Mutating a nanobody against a Rickettsiales acylphosphatase

The target is an acylphosphatase from unclassified Rickettsiales, possibly one domain of the full protein: MIRKRRNLKCTIFGKVQGVGFRAWVRKNAIKKNIYGWVMNNENGTVELEANGNDYELEGFLDDLKKGSFFSTVKKVEYKYIKFRKLDNFKIVTN

The starting nanobody, numbered sequentially along the chain like the target: DVQLQASGGGSVQAGGSLRLSCVASQNILSFQGMGWYRQVPGSQRERVALITNEVPIYAGSVEGRFTISRDNAKNSIYLQMNNLKPEDSAVYYCRAAGNPAYWGQGTQVTVSS

The predicted pose of the binder on its target:
Amino acid sequence: MIRKRRNLKCTIFGKVQGVGFRAWVRKNAIKKNIYGWVMNNENGTVELEANGNDYELEGFLDDLKKGSFFSTVKKVEYKYIKFRKLDNFKIVTN
Amino acid sequence: DVQLQASGGGSVQAGGSLRLSCVASQNILSFQGMGWYRQVPGSQRERVALITNEVPIYAGSVEGRFTISRDNAKNSIYLQMNNLKPEDSAVYYCRAAGNPAYWGQGTQVTVSS
């Protein structure tokens, strides 16, 4: 039985902008069959929304806490939010 | 030169609703995204809602209360603001993504307790 998909909202603190972090996040999301988006916030954090099943999201969250080689992740704030359908994982510029 | 014209602001009591409109002088599909920002005097502008192709993105403080939408035929985006709170009082600006970004003139929203 396939687990229901849920939506996760994250804010990532640390040295996470200007170091290829969003591209790394997208690559990991696609690998885990996660849909959604990631963008830089003006306050230096990275924000994302991820749709996946519990197994996929738990693995993805673990990856985010470790971060990429060139990033330093100090904290990941997250919460589960109301389900909504999301497109293939993309980087959002504003 | 792109022009964005924002309207729909006004005064309401807490719990009330307002709908903001922003009309662009050119086809809004040509932008990478459009959105609403707000500013209280003495503070930086903050992102309220962003709409890219199909996916709206909201600030946490407004999620569940505000809805951004797009009407391509009218070259417009809208912000439906429900259950307004005094802390929502600000000048609201329409923005189109670009280099440079394009900004509307703003519309005042005032929410009294």
């Amino acid at each position: 039985m396939i687990r229901k998909r849920r939506n996760l909202k994250c804010t990532i603190f640390g040295k996470v902008q200007g170091v290829g972090f969003r591209a790394w996040v997208r690559k990991n999301a696609i690998k885990k069959n996660i849909y959604g988006w990631v963008m830089n916030n003006e306050n230096g954090t990275v924000e994302l929304e991820a749709n996946g099943n519990d197994y996929e999201l738990e693995g993805f969250l673990d990856d985010l806490k470790k971060g990429s080689f060139f990033s330093t992740v100090k904290k990941v704030e997250y919460k589960y939010i109301k389900f909504r359908k999301l497109d293939n994982f993309k980087i959002v510029t504003n | 030169d792109v022009q964005l014209q924002a309207s729909g602001g006004g005064s309401v009591q807490a719990g009330g609703s307002l709908r903001l409109s922003c009309v662009a002088s050119q086809n809004i599909l040509s932008f990478q995204g459009m959105g609403w920002y707000r500013q209280v005097p003495g503070s930086q502008r903050e992102r309220v809602a962003l709409i890219t192709n199909e996916v709206p993105i909201y600030a946490g403080s407004v999620e569940g209360r505000f809805t951004i939408s797009r009407d391509n035929a009218k070259n417009s985006i809208y912000l439906q603001m429900n259950n307004l709170k005094p802390e929502d009082s600000a000048v609201y600006y329409c923005r189109a993504a670009g280099n440079p970004a394009y900004w509307g003139q703003g519309t005042q929203v005032t929410v009294s307790s």

All structures and binding effects described here come from computation and are not experimental findings.

1. Do L50->N and P56->L, both in CDR2, make the nanobody a better predicted binder? No, a worse one than the template, which means the best design so far and is here the starting sequence. One mutation makes a hydrophobic side chain polar, and the other frees the backbone from a proline ring. Neither sequence can be placed reliably on the target, so no contact explains the decline.

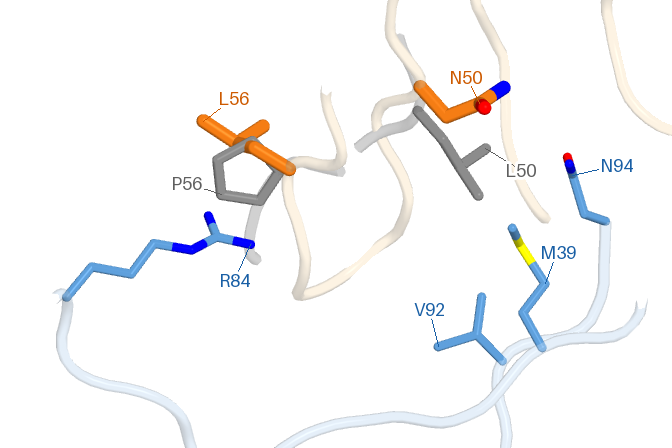
L50->N and P56->L are shown near target M39, R84, V92 and N94, with old side chains in gray, new ones in orange and target residues in blue. In every panel, a dashed line is a polar contact in that particular model; some don't hold up in repeat predictions, and the text doesn't count them.

2. Do Q32->L in CDR1 and R95->L in CDR3 undermine the template's predicted binding? Yes, they do. Leucines replace a polar amide and a positive charge, removing two side chains capable of hydrogen bonding. The binding position remains uncertain, and the two mutations cannot be judged separately.

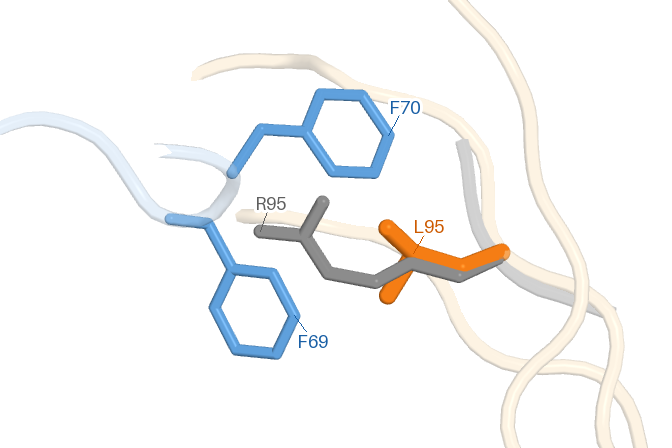
R95->L is shown near target F69 and F70, with the old binder overlaid on the new pose.

3. Is I57->L in CDR2 expected to enhance affinity, reduce it or leave it unchanged? It is expected to reduce it. Leucine keeps the size and hydrophobicity of isoleucine but branches farther from the backbone. Shape may therefore matter here, although there is no dependable interface in which to check.

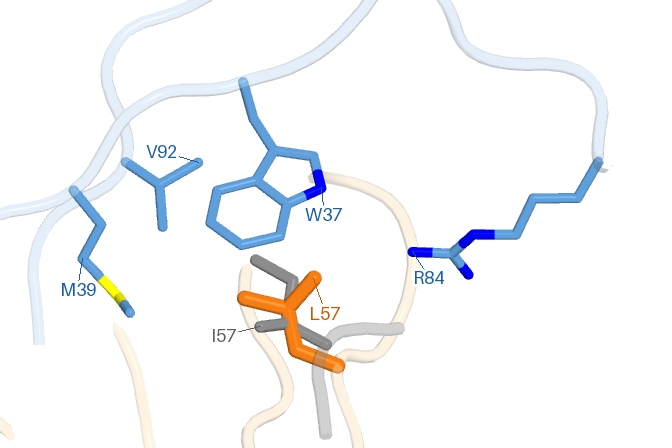
I57->L is shown with target W37, M39, R84 and V92.

4. If Y58->R in CDR2 and R95->G in CDR3 are introduced, is binding predicted to drop? Yes, it is predicted to drop. An aromatic ring gives way to a positive charge, while CDR3 loses its arginine and gains flexibility. The nanobody still has no settled position on the target, leaving the cause open.

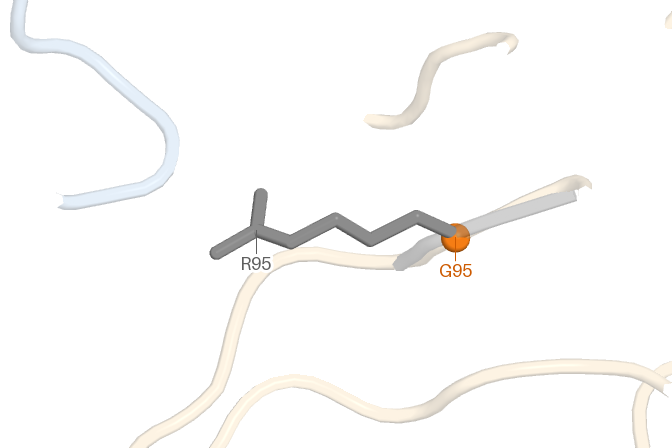
R95->G is shown with the old binder overlaid on the new pose and no target residue close enough to draw.

5. Where does the design with V55->E and I57->L stand relative to the template in predicted binding? Behind it. A small hydrophobic residue in CDR2 becomes acidic, and no trustworthy contacts emerge. Since I57->L is unfavorable alone, the glutamate need not be the cause, but it does not make up the loss.

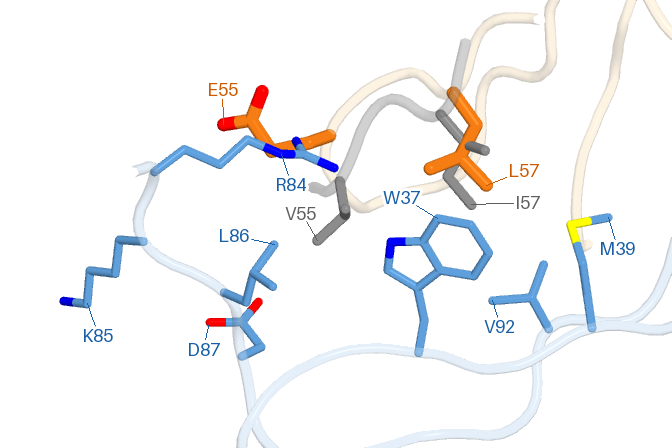
V55->E and I57->L are shown with target residues including W37, M39, R84, D87 and V92.

6. Do V55->A and I57->L make this a better predicted binder? No, a worse one. Alanine trims the side chain at CDR2 position 55 without adding charge, yet it compensates for the leucine no more successfully than glutamate does. The modelled complex is again too uncertain to say why.

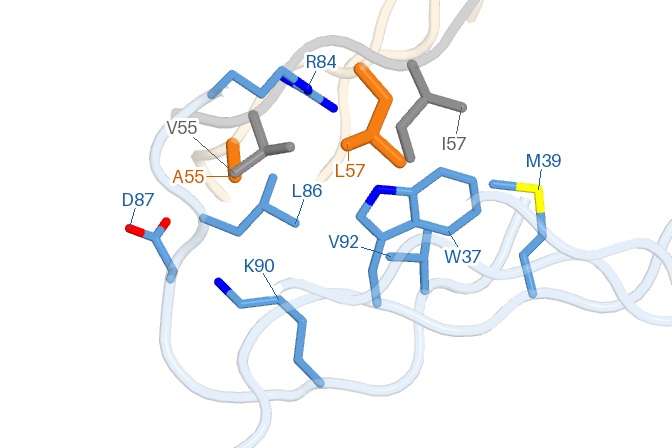
V55->A and I57->L are shown with target residues including W37, M39, K90 and V92.

7. Do P56->I and I57->G weaken the template's modelled binding? Yes, they weaken it. The pair effectively moves an isoleucine one place along CDR2, removes a proline and adds a glycine. A looser loop could be costlier to order on binding, but no reliable contacts support that inference.

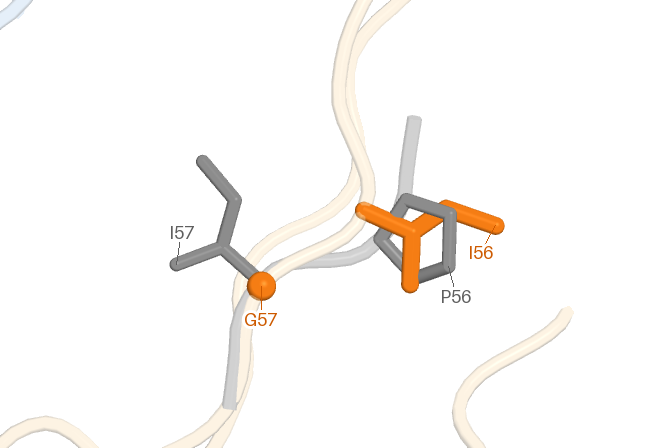
P56->I and I57->G are shown with the old binder overlaid on the new pose and no target residue close enough to draw.

8. Is the predicted effect of I57->V affinity-enhancing, affinity-reducing or neutral? Affinity-reducing. Valine keeps the branching of isoleucine and is one carbon shorter. Both conservative replacements at this CDR2 position fare worse, suggesting a preference for isoleucine's length and shape together, though the interface remains undefined.

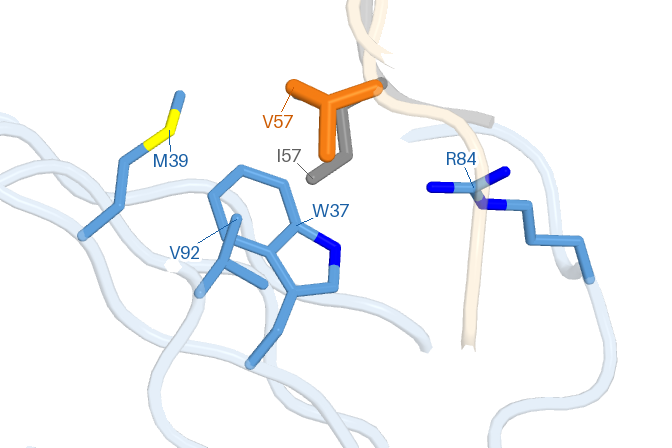
I57->V is shown with target W37, M39, R84 and V92.

9. Suppose V55->G is introduced: is binding predicted to fall? Yes, the prediction falls. Glycine removes the hydrophobic side chain and makes CDR2 more flexible. Either could be costly, and without a credible placement on the target the two cannot be told apart.

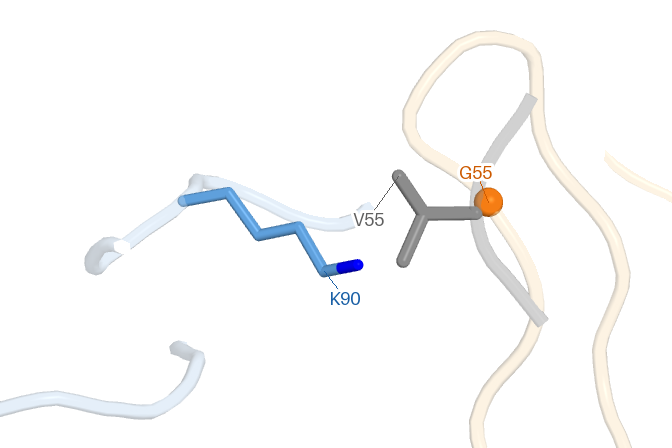
V55->G is shown near target K90, with the old binder overlaid on the new pose.

10. Where does the G33->T design stand against the template in predicted binding? Far ahead, and it becomes the new template. Where the glycine version has no defined interface, this one settles on the target, with T33 in CDR1 hydrogen-bonding to the backbone of target T93, in a loop at the end of the sequence. Threonine supplies a hydroxyl on a short, branched side chain and restricts the nanobody's backbone, which plausibly helps fix one arrangement.

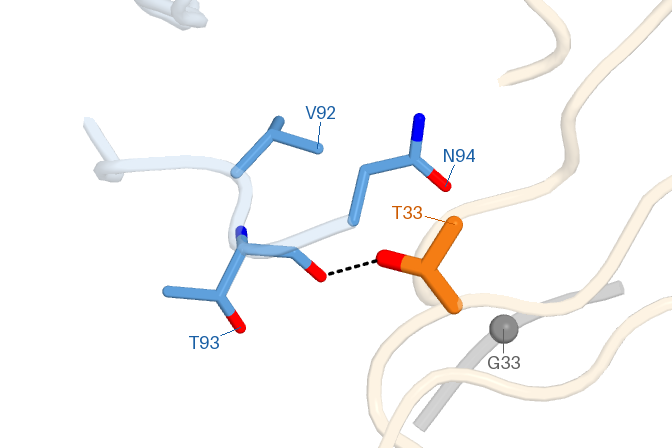
G33->T is shown with target V92, T93 and N94.

11. Do F31->L in CDR1 and A97->P in CDR3 yield a better predicted binder? No, a worse one. Neither residue at position 31 touches the target consistently, but A97 rests against target N94 and proline loses that contact. The nanobody also loses hydrogen bonds from its Q32 to the backbone of target I91 and T93, and from its Y37 to target N94. Proline may distort CDR3, although the smaller residue at 31 could also disturb CDR1.

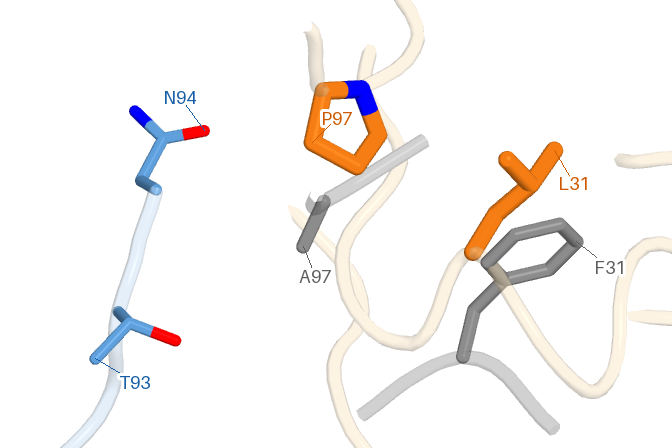
F31->L and A97->P are shown with target T93 and N94.

12. Do T33->S and L50->D undermine what the template is predicted to do well? Yes, severely. In the template, T33 bonds to the backbone of target T93 and L50 lies against target M39 and N94; with the mutations, the whole placement becomes unreliable. Serine keeps the hydroxyl but lacks the methyl group, while aspartate brings a charge to a spot beside a hydrophobic methionine. Either could account for the loss.

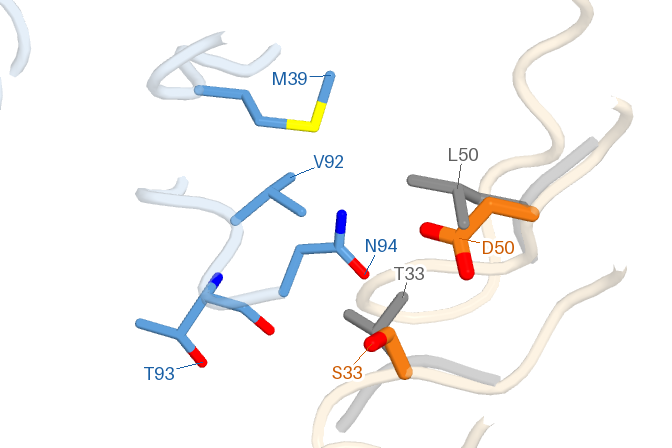
T33->S and L50->D are shown with target M39, V92, T93 and N94, with the variant overlaid on the earlier design's pose.

13. Are Q32->N and T33->G together expected to be affinity-enhancing, affinity-reducing or neutral? Strongly affinity-reducing, by prediction. The template's Q32 hydrogen-bonds to the backbone of target I91 and to both backbone and side chain of target T93, next to the bond from T33. Shortening one side chain and deleting the other leaves no well-defined complex. The return to glycine may be enough to explain this, given design 10, so it says little about asparagine.

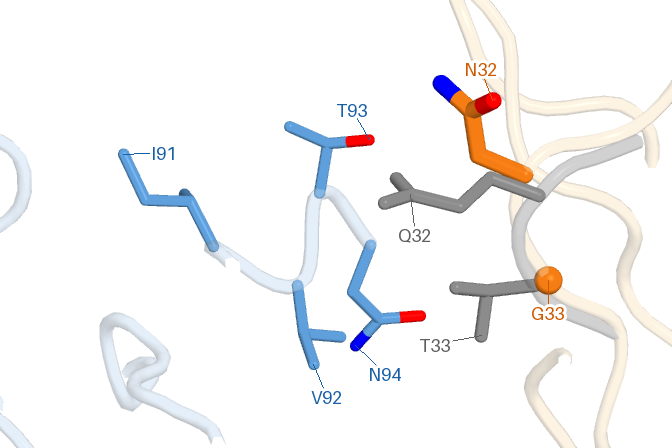
Q32->N and T33->G are shown with target I91, V92, T93 and N94, with the variant overlaid on the earlier design's pose.

14. With N53->Q and V55->S in CDR2, is binding predicted to drop? Yes, it is predicted to drop. N53 grazes target K90, whereas glutamine makes no lasting contact. V55 lightly touches target W37, R84 and L86, whereas serine hydrogen-bonds to target D87 through both backbone and side chain. The nanobody's E54 now lies against target K90 and D87, close to the like charge of the latter, and its Q32 loses both bonds to the target backbone. That repulsion and those losses may outweigh the new hydrogen bonds.

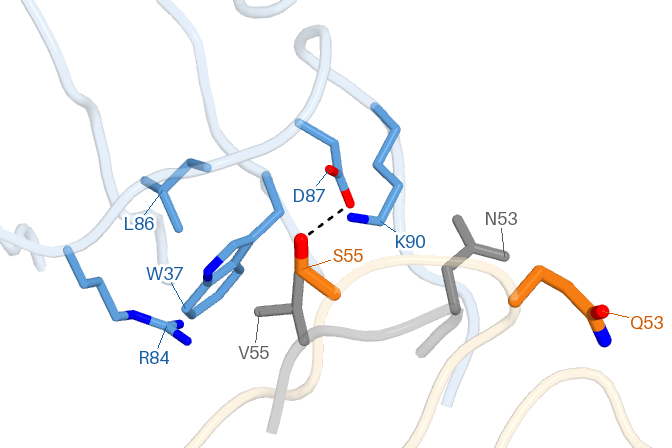
N53->Q and V55->S are shown with target W37, R84, L86, D87 and K90.

15. How does the design with Q32->L and P56->L compare with the template in predicted binding? It is ahead, and both mutations are carried forward. L32 gives up the glutamine's hydrogen bonds to target I91 and T93 and has no persistent contact, while L56 keeps the backbone hydrogen bond that proline makes to target R84. The gains lie nearby: the nanobody's T33 now nestles against target N94, its E54 against target K90 and its V55 against target W37. The loops may be seating more snugly, but neither mutation can be credited alone. Both appear in unfavorable pairs in designs 1 and 2, so context evidently matters.

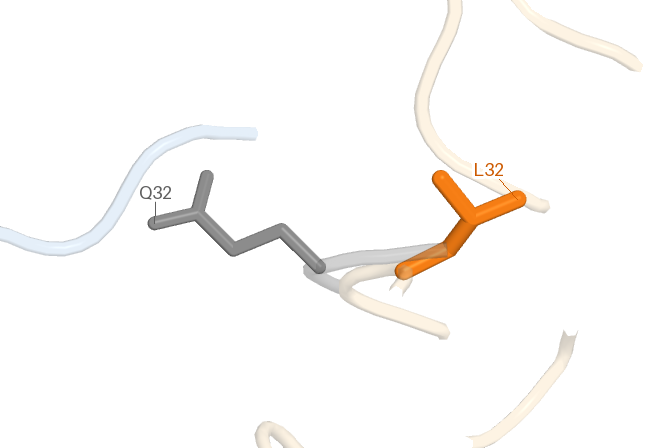
Q32->L is shown with the old binder overlaid on the new pose and no target residue close enough to draw.

16. Do T33->G and L56->S make this a better predicted binder? No, a much worse one. Serine preserves the backbone bond to target R84, but glycine loses both the bond to target T93 and the contact with target N94. In CDR3, the R95 salt bridge to target E42 and the A97 contact with target N94 disappear. The nanobody's R47 gains contact with target M39 and its Y58 backbone bonds to target K9, while its E63 approaches the like-charged target E49. Losing threonine is the likelier cause, though serine is not tested alone.

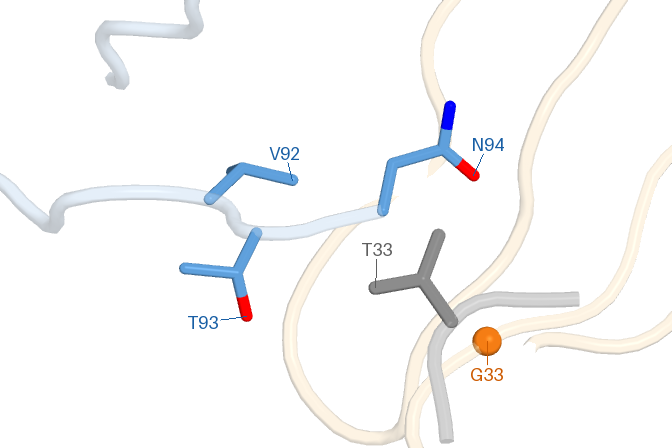
T33->G is shown with target V92, T93 and N94.

17. Does T33->Q undermine the template's predicted binding? Yes, by a wide margin. Glutamine still hydrogen-bonds to the backbone of target T93, so that bond alone is not enough. Position 33 no longer fits against target N94, the nanobody's R95 and A97 also lose their packing there, and the R95 salt bridge to target E42 breaks. The longer side chain may hold the target's loop away from CDR3, whereas compact threonine allows a close approach.

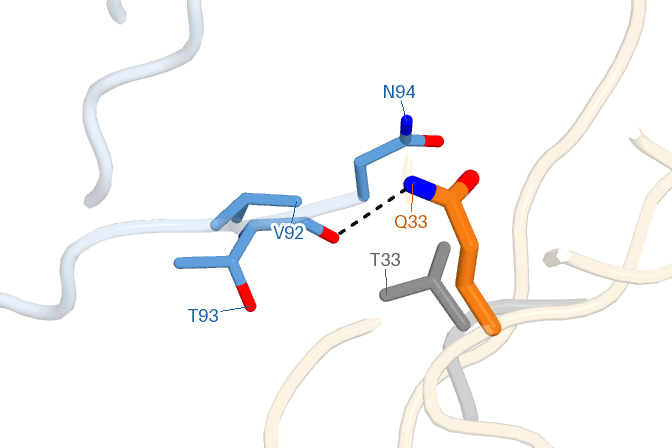
T33->Q is shown with target V92, T93 and N94.

18. Are L56->T in CDR2 and A101->K in CDR3 predicted to enhance affinity, reduce it or make no difference? They are predicted to enhance it, and both are kept. Threonine retains the backbone bond to target R84 and adds a second through its hydroxyl. Lysine brushes target E42 and N94, where alanine has no regular contact, and its charge could complement the glutamate. These gains apparently outweigh the loss of the R95 salt bridge to target E42 and of packing by T33 and R95 against target N94, though each mutation's share is unknown.

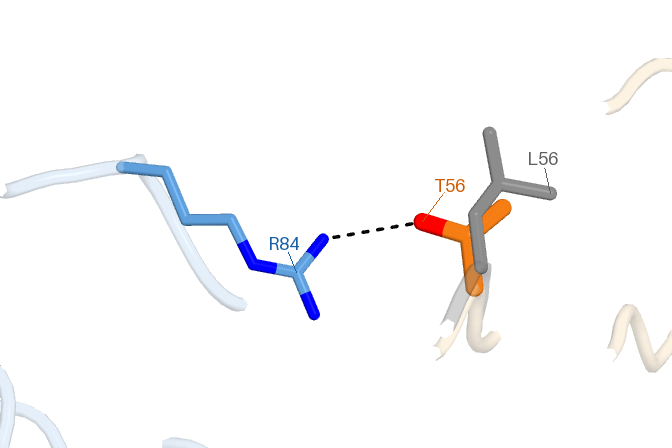
L56->T is shown with target R84.

Design 18 is the best overall, with a confidently modelled interface and predicted binding far above that of the start. It carries Q32->L, G33->T, P56->T and A101->K: DVQLQASGGGSVQAGGSLRLSCVASQNILSFLTMGWYRQVPGSQRERVALITNEVTIYAGSVEGRFTISRDNAKNSIYLQMNNLKPEDSAVYYCRAAGNPKYWGQGTQVTVSS

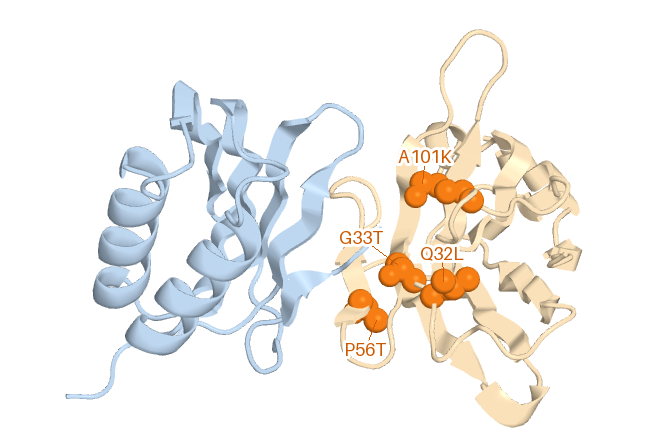
The whole final complex is shown with the target in pale blue, the binder in pale orange and side chains that differ from the start as orange spheres.

The predictions favor, above all, a compact hydrogen-bonding side chain facing the backbone of target T93. Threonine at nanobody position 33 fills that role, while glycine and glutamine do far worse, as does serine when paired with L50->D. Next door, target N94 takes a hydrogen bond from the nanobody's R95 and sits against its A97 and L50.

On the target's strands, the predictions favor aliphatic side chains in CDR2: L50 against target M39, V55 against target W37, K90 and V92, and I57 against target W37, M39 and V92. Complementary polar groups complete the interface. The nanobody's E54 forms a salt bridge with target K90, its framework R47 pairs with target E47 and hydrogen-bonds to target N41, and target R84 is held by T56 and a salt bridge from framework E63.

The models tend to disfavor shrinking the hydrophobic CDR2 residues or making them polar, placing proline at 97 and bringing acidic groups near target D87 or E49, although much of that evidence comes from paired mutations or uncertain placements. They favor a close fit across these patches over any hydrogen bond gained at its expense.